# Nanobody mutations against bis(5'-nucleosyl)-tetraphosphatase

The target is bis(5'-nucleosyl)-tetraphosphatase (asymmetrical) from Conexivisphaera calida.

Target sequence: MYRDQLVMAFLDAYPLAEGHTLVVPRRHVQRFEDLTEEEACALSRALLKVSKAISKAFGVDALTIGVNDGPDAGQVVPHVHVHVIPRRQGDGAGNLHAIFRNARRISSVDMDDVARRISSNIEP

Starting nanobody, numbered sequentially: QVQLQESGGGLVQAGGSLRLSCATSTHIDDNYIMAWFRQAPGKEREFVAVLFLFLDFADYANSVKNRFTISRDNAKNTVYLQMNSLKPEDTAVYYCAAVNGLTLRRPEEIFDNWGQGTQVTVSS

Predicted complex (target, then binder):
């Protein structure tokens, strides 16, 4: 349904909802962090186009867009694939919080420390 | 519907090699996903290898990784499973499987075309 030199998009043959689409890099790459910047940009542009098209085609104004990145997040096939899943009121599916059980408050001091740990590892 | 016929099974000593073939009744284009599964007596059928033709990407069960290679030959409408360093544990009936439809999944239930199987026996 969509293809350029770096990415492609296609319907999942085993959809979670009508219009469930996968957007993937054409090069074999397992982890999101291993995409080139050019590939990441191409993926994002494709996601934007595909998301708009799905919303129009199915008359939906909500999508779940997500990635299981790495085996510990439930990635079974080791290739980056972004899910775009149409949502409707009453479809019986949850959101990201529904797949986790233990949301907990964090103190502002601990939150600042966590943020600094992340920021110190961001490469220019 | 594509029809699948496996061949190349037989008796081989441990440490040996064997190449299985899966002849397809028609040309297999890039919309197909091809796989091998196996079933030992008294056990459930288990995943061995998958080839996602649209990405030219293969994935394997951990138990066969680095010993088995799935490939195809478009000129002969044939998918292969090269099995090296065979162990008695590899003794099973090997099935070729196919689905026409893009997904990045590999569980047994997505495949809707199956061969009749070929016996591989690895003696100690």
């Amino acid at each position: 349904m969509y293809r350029d030199q770096l990415v492609m998009a296609f319907l999942d043959a085993y959809p979670l909802a009508e219009g469930h689409t996968l957007v993937v890099p054409r090069r074999h790459v397992q982890r999101f962090e291993d995409l080139t910047e050019e590939e990441a940009c191409a993926l994002s542009r494709a996601l934007l186009k595909v998301s708009k098209a799905i919303s129009k085609a199915f008359g939906v104004d909500a999508l779940t867009i997500g990635v299981n990145d790495g085996p510990d997040a439930g990635q079974v096939v080791p290739h980056v694939h972004v899910h775009v899943i149409p949502r409707r009121q009453g479809d019986g599916a949850g959101n990201l919080h529904a797949i986790f059980r233990n949301a907990r408050r964090i103190s502002s001091v601990d939150m600042d420390d966590v943020a600094r740990r992340i920021s110190s590892n961001i490469e220019p | 519907q594509v029809q699948l016929q496996e061949s190349g099974g037989g008796l081989v000593q441990a440490g040996g090699s064997l190449r299985l073939s899966c002849a397809t009744s028609t040309h297999i284009d890039d919309n197909y996903i091809m796989a091998w599964f196996r079933q030992a007596p008294g056990k459930e059928r288990e995943f061995v290898a998958v080839l996602f033709l649209f990405l030219d990407f293969a994935d394997y069960a951990n138990s066969v990784k680095n010993r088995f290679t799935i490939s195809r030959d478009n000129a002969k409408n044939t998918v292969y499973l090269q099995m090296n360093s065979l162990k008695p544990e590899d003794t099973a009936v090997y099935y070729c499987a196919a689905v026409n439809g893009l997904t990045l999944r590999r569980p047994e239930e997505i495949f809707d075309n199956w061969g009749q199987g070929t016996q591989v026996t690895v003696s100690s």

All structures and outcomes here are computer predictions, not laboratory measurements.

## F to Y at position 54, L to I at position 104

Q: Binder F54 rests on target M8 and F10, and binder L104 on target L22, V77 and H81. With Y and I swapped in, does the binder hold on any differently?

A: Yes, its predicted hold is far weaker, with no reliable pose. An added hydroxyl or a branch nearer the backbone may fit these largely nonpolar surfaces poorly. The starting design remains the current lead.

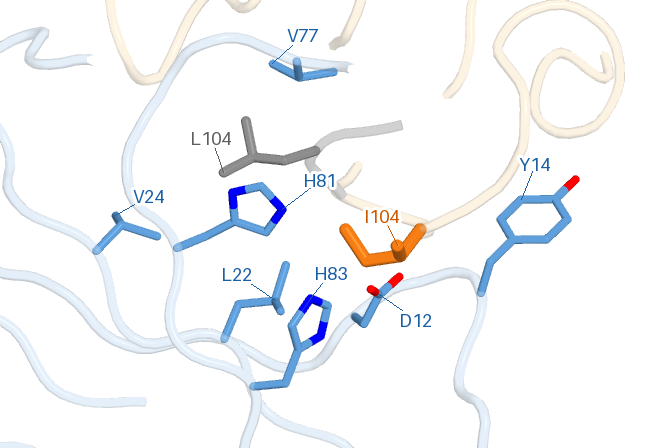
L to I at position 104 near target L22, V77 and H81, overlaid on the earlier pose, with the old side chain gray, the new one orange and target residues blue. Only one of the repeated predictions is pictured each time, with dashes for its possible hydrogen bonds; the description keeps to bonds found in a majority of the models.

## F to G at position 52, L to I at position 102

Q: Binder F52 contacts target V77, while binder L102 lies against target F10 and hydrogen-bonds to A13, backbone to backbone. What happens to affinity with G and I there?

A: Predicted affinity falls sharply, and the model finds no convincing placement. Glycine removes the ring covering V77, while isoleucine might disturb the backbone pairing.

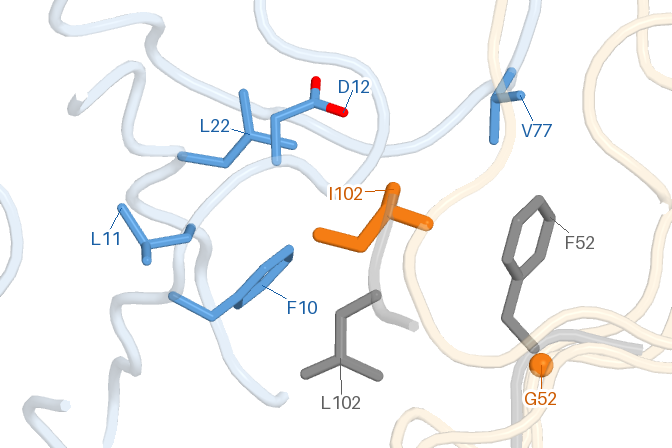
F to G at position 52 and L to I at position 102, overlaid on the earlier pose, with target F10 and V77.

## F to L at position 54, L to G at position 104

Q: If L replaces binder F54, against target M8 and F10, and G replaces binder L104, against target L22, V77 and H81, does the grip loosen?

A: Yes, the modelled grip loosens greatly, and the pose is uncertain. Both mutations remove hydrophobic bulk, and glycine probably leaves a gap.

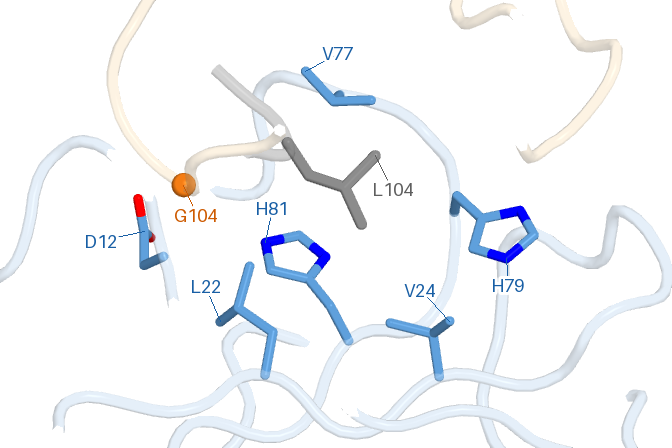
L to G at position 104, overlaid on the earlier pose, near target L22, V77 and H81.

## V to L at position 99, I to V at position 110

Q: Binder V99 has no steady target contact, while binder I110 touches target Y14 and hydrogen-bonds to it through the backbone. Do L and V, respectively, compromise binding?

A: No, predicted binding improves, and this variant becomes the current lead. V110 keeps both interactions, and L99 just grazes Y14. The pair may settle the CDR3 loop around that ring, though the contacts change little.

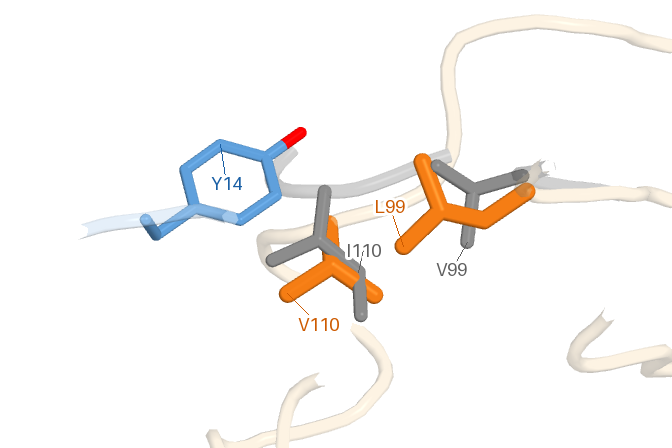
V to L at position 99 and I to V at position 110, with target Y14.

## L to P at position 99, L to F at position 104

Q: Binder L99 grazes target Y14, and binder L104 meets target L22, V77 and H81. What is the binding outcome of P and F in their places?

A: A large predicted reduction, without a dependable pose. Proline may distort the base of CDR3, or phenylalanine may crowd the site. The pair cannot separate these possibilities.

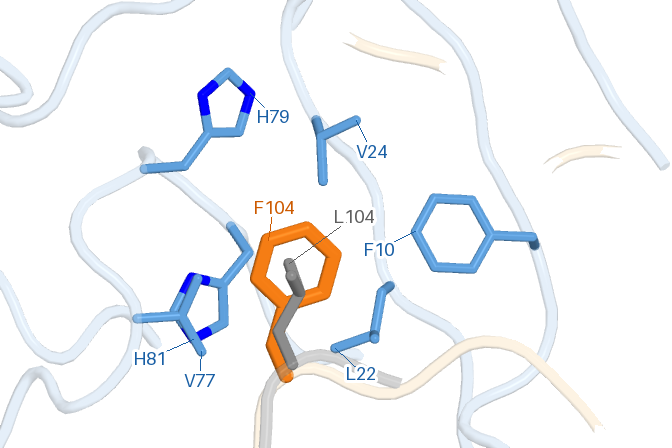
L to F at position 104, with target F10, L22, V77 and H81.

## F to L at position 57, L to F at position 102

Q: Binder F57 sits against target H28 and P78, and binder L102 touches target F10 and pairs with the A13 backbone. Would ordering the variant with L57 and F102 give me a better binder?

A: No, a worse one is predicted. L57 keeps H28 but trades P78 for H79, while F102 retains the old contacts. Binder F54 also loses target M8, and binder T103 loses target Y14. Losing a favorable ring-on-proline contact may contribute.

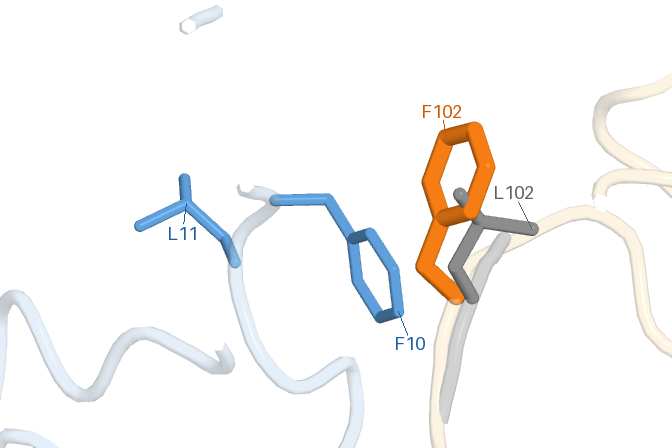
L to F at position 102, with target F10 and L11.

## L to M at position 104, F to M at position 111

Q: Binder L104 contacts target L22, V77 and H81, and binder F111 only brushes target Y14. With M at both positions, does the hold change?

A: Yes, the binder is predicted to hold on better, and both mutations enter the current lead. M104 touches the same three residues, M111 makes no steady contact, and binder T103 loses its contact with Y14. A flexible, unbranched methionine may fit better at 104, although the gain could come from 111.

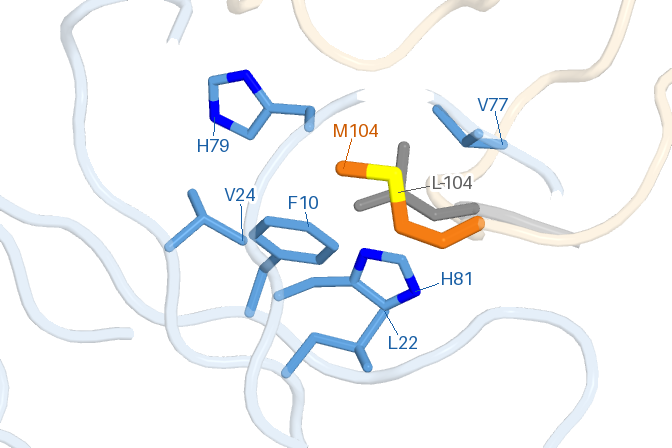
L to M at position 104 among target F10, L22, V77, H79 and H81.

## L to M at position 102, P to G at position 107

Q: Binder L102 touches target F10 and the A13 backbone, while binder P107 has no steady contact. What happens to affinity when they become M and G?

A: Predicted affinity rises, making this the current lead. M102 preserves both interactions, and G107 stays off the target. Binder L99 loses target Y14, and binder V110 loses its hydrogen bond there. Binder M104 now also reaches target F10 and H79, so a more flexible loop may be seating it better.

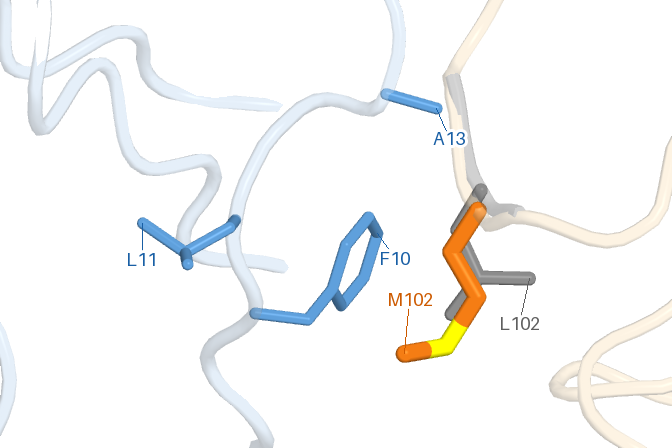
L to M at position 102, with target F10, L11 and A13.

## L to G at position 55, D to T at position 59

Q: Binder L55 leans on target H79, and binder D59 on target P78. Would a variant with G55 and T59 lose grip?

A: Yes, its predicted grip is far looser, with no trustworthy pose. Glycine gives up the side chain against H79, and threonine changes the shape and charge beside P78. Either could unsettle CDR2.

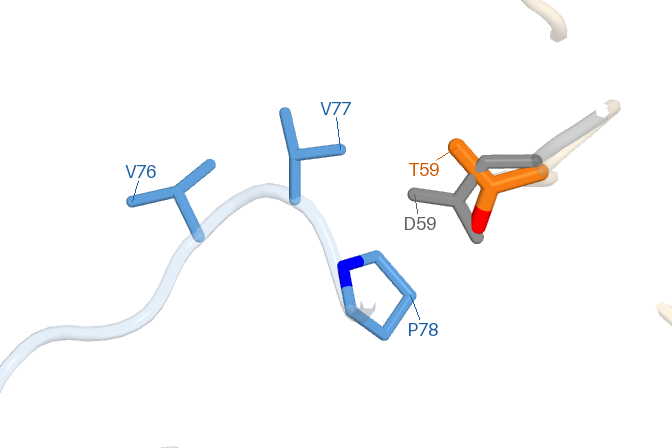
D to T at position 59, overlaid on the earlier pose, near target V76, V77 and P78.

## D to M at position 59, M to E at position 104

Q: Binder D59 touches target P78, and binder M104 nestles among target F10, L22, V77, H79 and H81. Do M59 and E104 compromise binding relative to the current lead?

A: Yes, severely in the prediction, which yields no clear placement. Burying a charged glutamate among largely nonpolar neighbors is probably costly, though losing D59 may matter too.

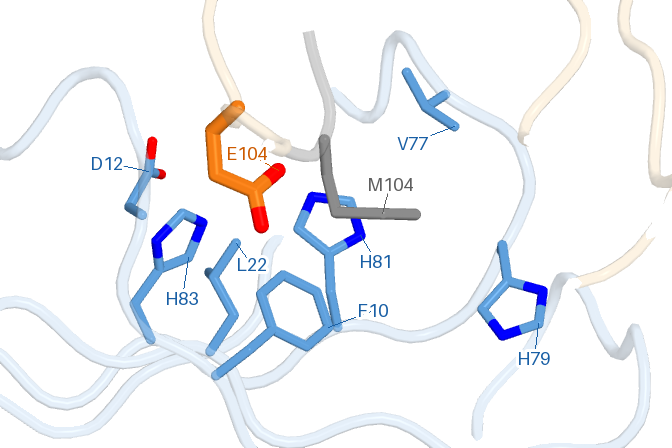
M to E at position 104, overlaid on the earlier pose, near target F10, L22, V77 and H81.

## M to H at position 104, E to W at position 109

Q: Binder M104 fills the pocket around target L22, V77 and H81, while binder E109 skims target Y14. What is the outcome of introducing H and W, respectively?

A: A steep drop in computed binding, with the pose unresolved. Histidine is more polar and rigid than methionine and may suit the pocket poorly. Tryptophan could also crowd Y14.

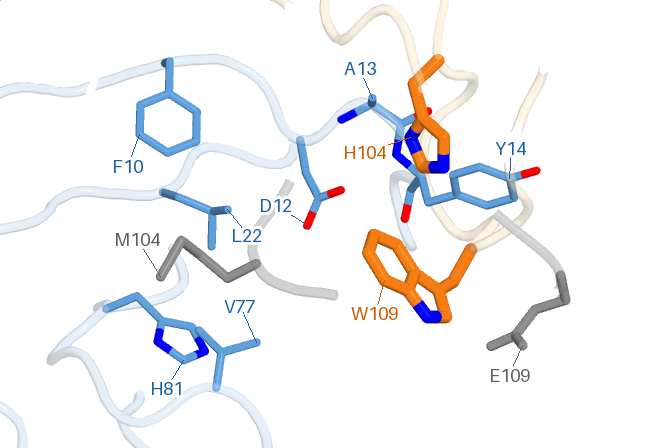
M to H at position 104 and E to W at position 109, overlaid on the earlier pose, with target Y14, L22 and V77.

## F to P at position 52, F to Y at position 54

Q: Binder F52 covers target V77, and binder F54 now contacts only target F10. Would ordering P52 with Y54 give me a better binder?

A: No, a much worse one is expected, and the model cannot place it reliably. Proline removes an aromatic contact and may bend CDR2. Y54 has fared badly in both its variants, but always alongside another mutation.

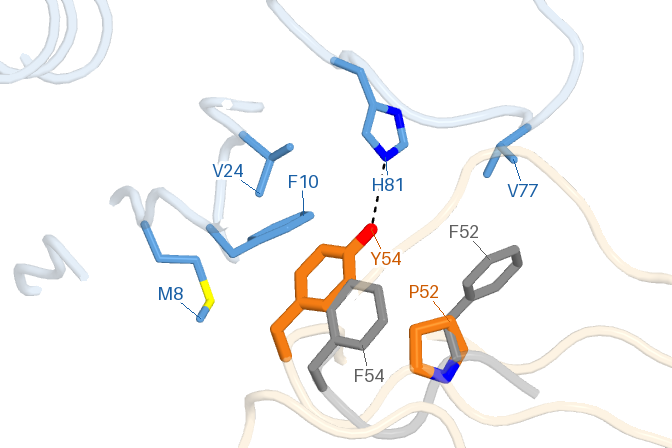
F to P at position 52 and F to Y at position 54, with target M8, F10 and V77.

## M to Y at position 104, R to I at position 105

Q: Binder M104 occupies the pocket by target L22 and V77, and binder R105 lies against target Y14. Do Y104 and I105 change how the binder holds on?

A: Yes, the predicted hold weakens greatly, leaving no credible pose. Tyrosine may be too bulky and polar for the pocket, and isoleucine lacks arginine's reach and positive charge beside the Y14 ring.

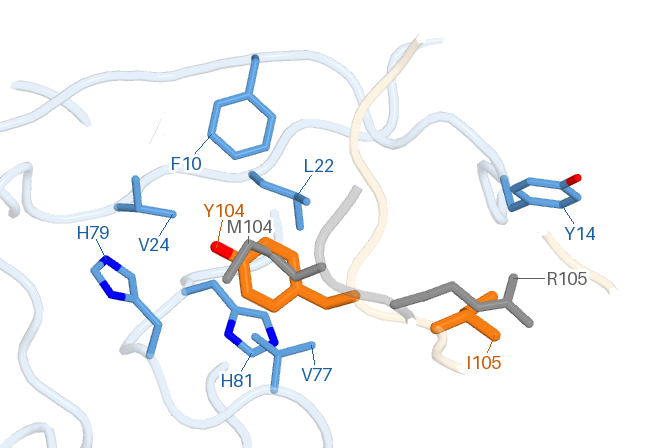
M to Y at position 104 and R to I at position 105, with target Y14, L22, V77 and H81.

## G to R at position 101, R to E at position 105

Q: Binder G101 makes only glancing contact with target A13, and binder R105 rests on target Y14. What happens to affinity with R101 and E105?

A: Predicted affinity falls. R101 presses against A13, E105 still meets Y14, and binder R106 gains target V77, so the contacts do not explain the decline. The aromatic ring may prefer a positive neighbor, or the loop may need glycine's flexibility.

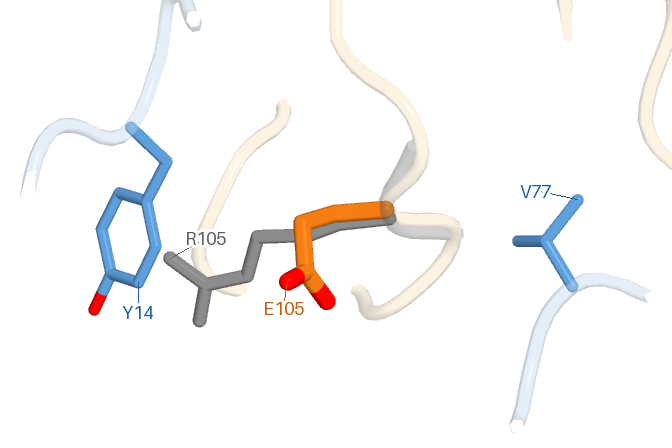
R to E at position 105, with target Y14 and V77.

## M to F at position 104, R to Q at position 106

Q: Binder M104 touches target F10, L22, V77, H79 and H81, and binder R106 touches target V76. Would F104 and Q106 loosen the grip?

A: Yes, the modelled grip loosens, and the current lead stands. F104 keeps those neighbors and adds target V24, while Q106 stays on V76. Binder L99 and T103 regain target Y14, as does the hydrogen bond from binder V110. Phenylalanine can therefore fit, but the extra contacts bring no net benefit, perhaps because the ring strains the site or arginine's charge is missed.

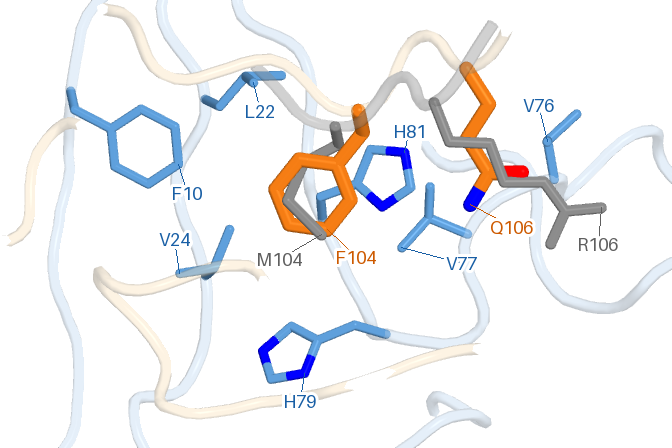
M to F at position 104 and R to Q at position 106, with target L22, V24, V76 and V77.

## What this target wants from a binder

The best design carries L99, M102, M104, G107, V110 and M111. It is predicted to bind far better than the start, with a moderately confident interface.

Its sequence: QVQLQESGGGLVQAGGSLRLSCATSTHIDDNYIMAWFRQAPGKEREFVAVLFLFLDFADYANSVKNRFTISRDNAKNTVYLQMNSLKPEDTAVYYCAALNGMTMRRGEEVMDNWGQGTQVTVSS

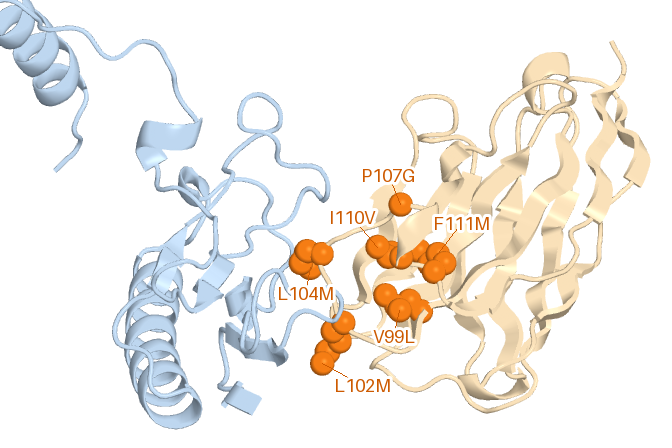
The whole final complex, with the target pale blue, the binder pale orange and side chains that differ from the start as orange spheres.

Every mutation came in a pair, so preferences at single positions are inferences.

In CDR3, the predictions favor a flexible hydrophobic side chain at binder position 104, with methionine faring best among target F10, L22, V77, H79 and H81. They also favor methionine at 102, against target F10, with its backbone bonded to A13. Binder T103 supplies a hydrogen bond to target D12. Binder R105 and V110 contact target Y14, and binder R106 contacts target V76.

In CDR2, the predictions favor keeping aromatic F52 on target V77, F54 on target F10, and F57 on target H28 and P78. Binder L55 and D59 complete the surface against target H79 and P78.

They disfavor variants with glycine, isoleucine, charge or rings at 104, those that swap interface side chains for glycine or proline, and those that replace the arginines at 105 or 106. The predicted gains come from modest CDR3 changes that preserve the main hydrophobic contacts.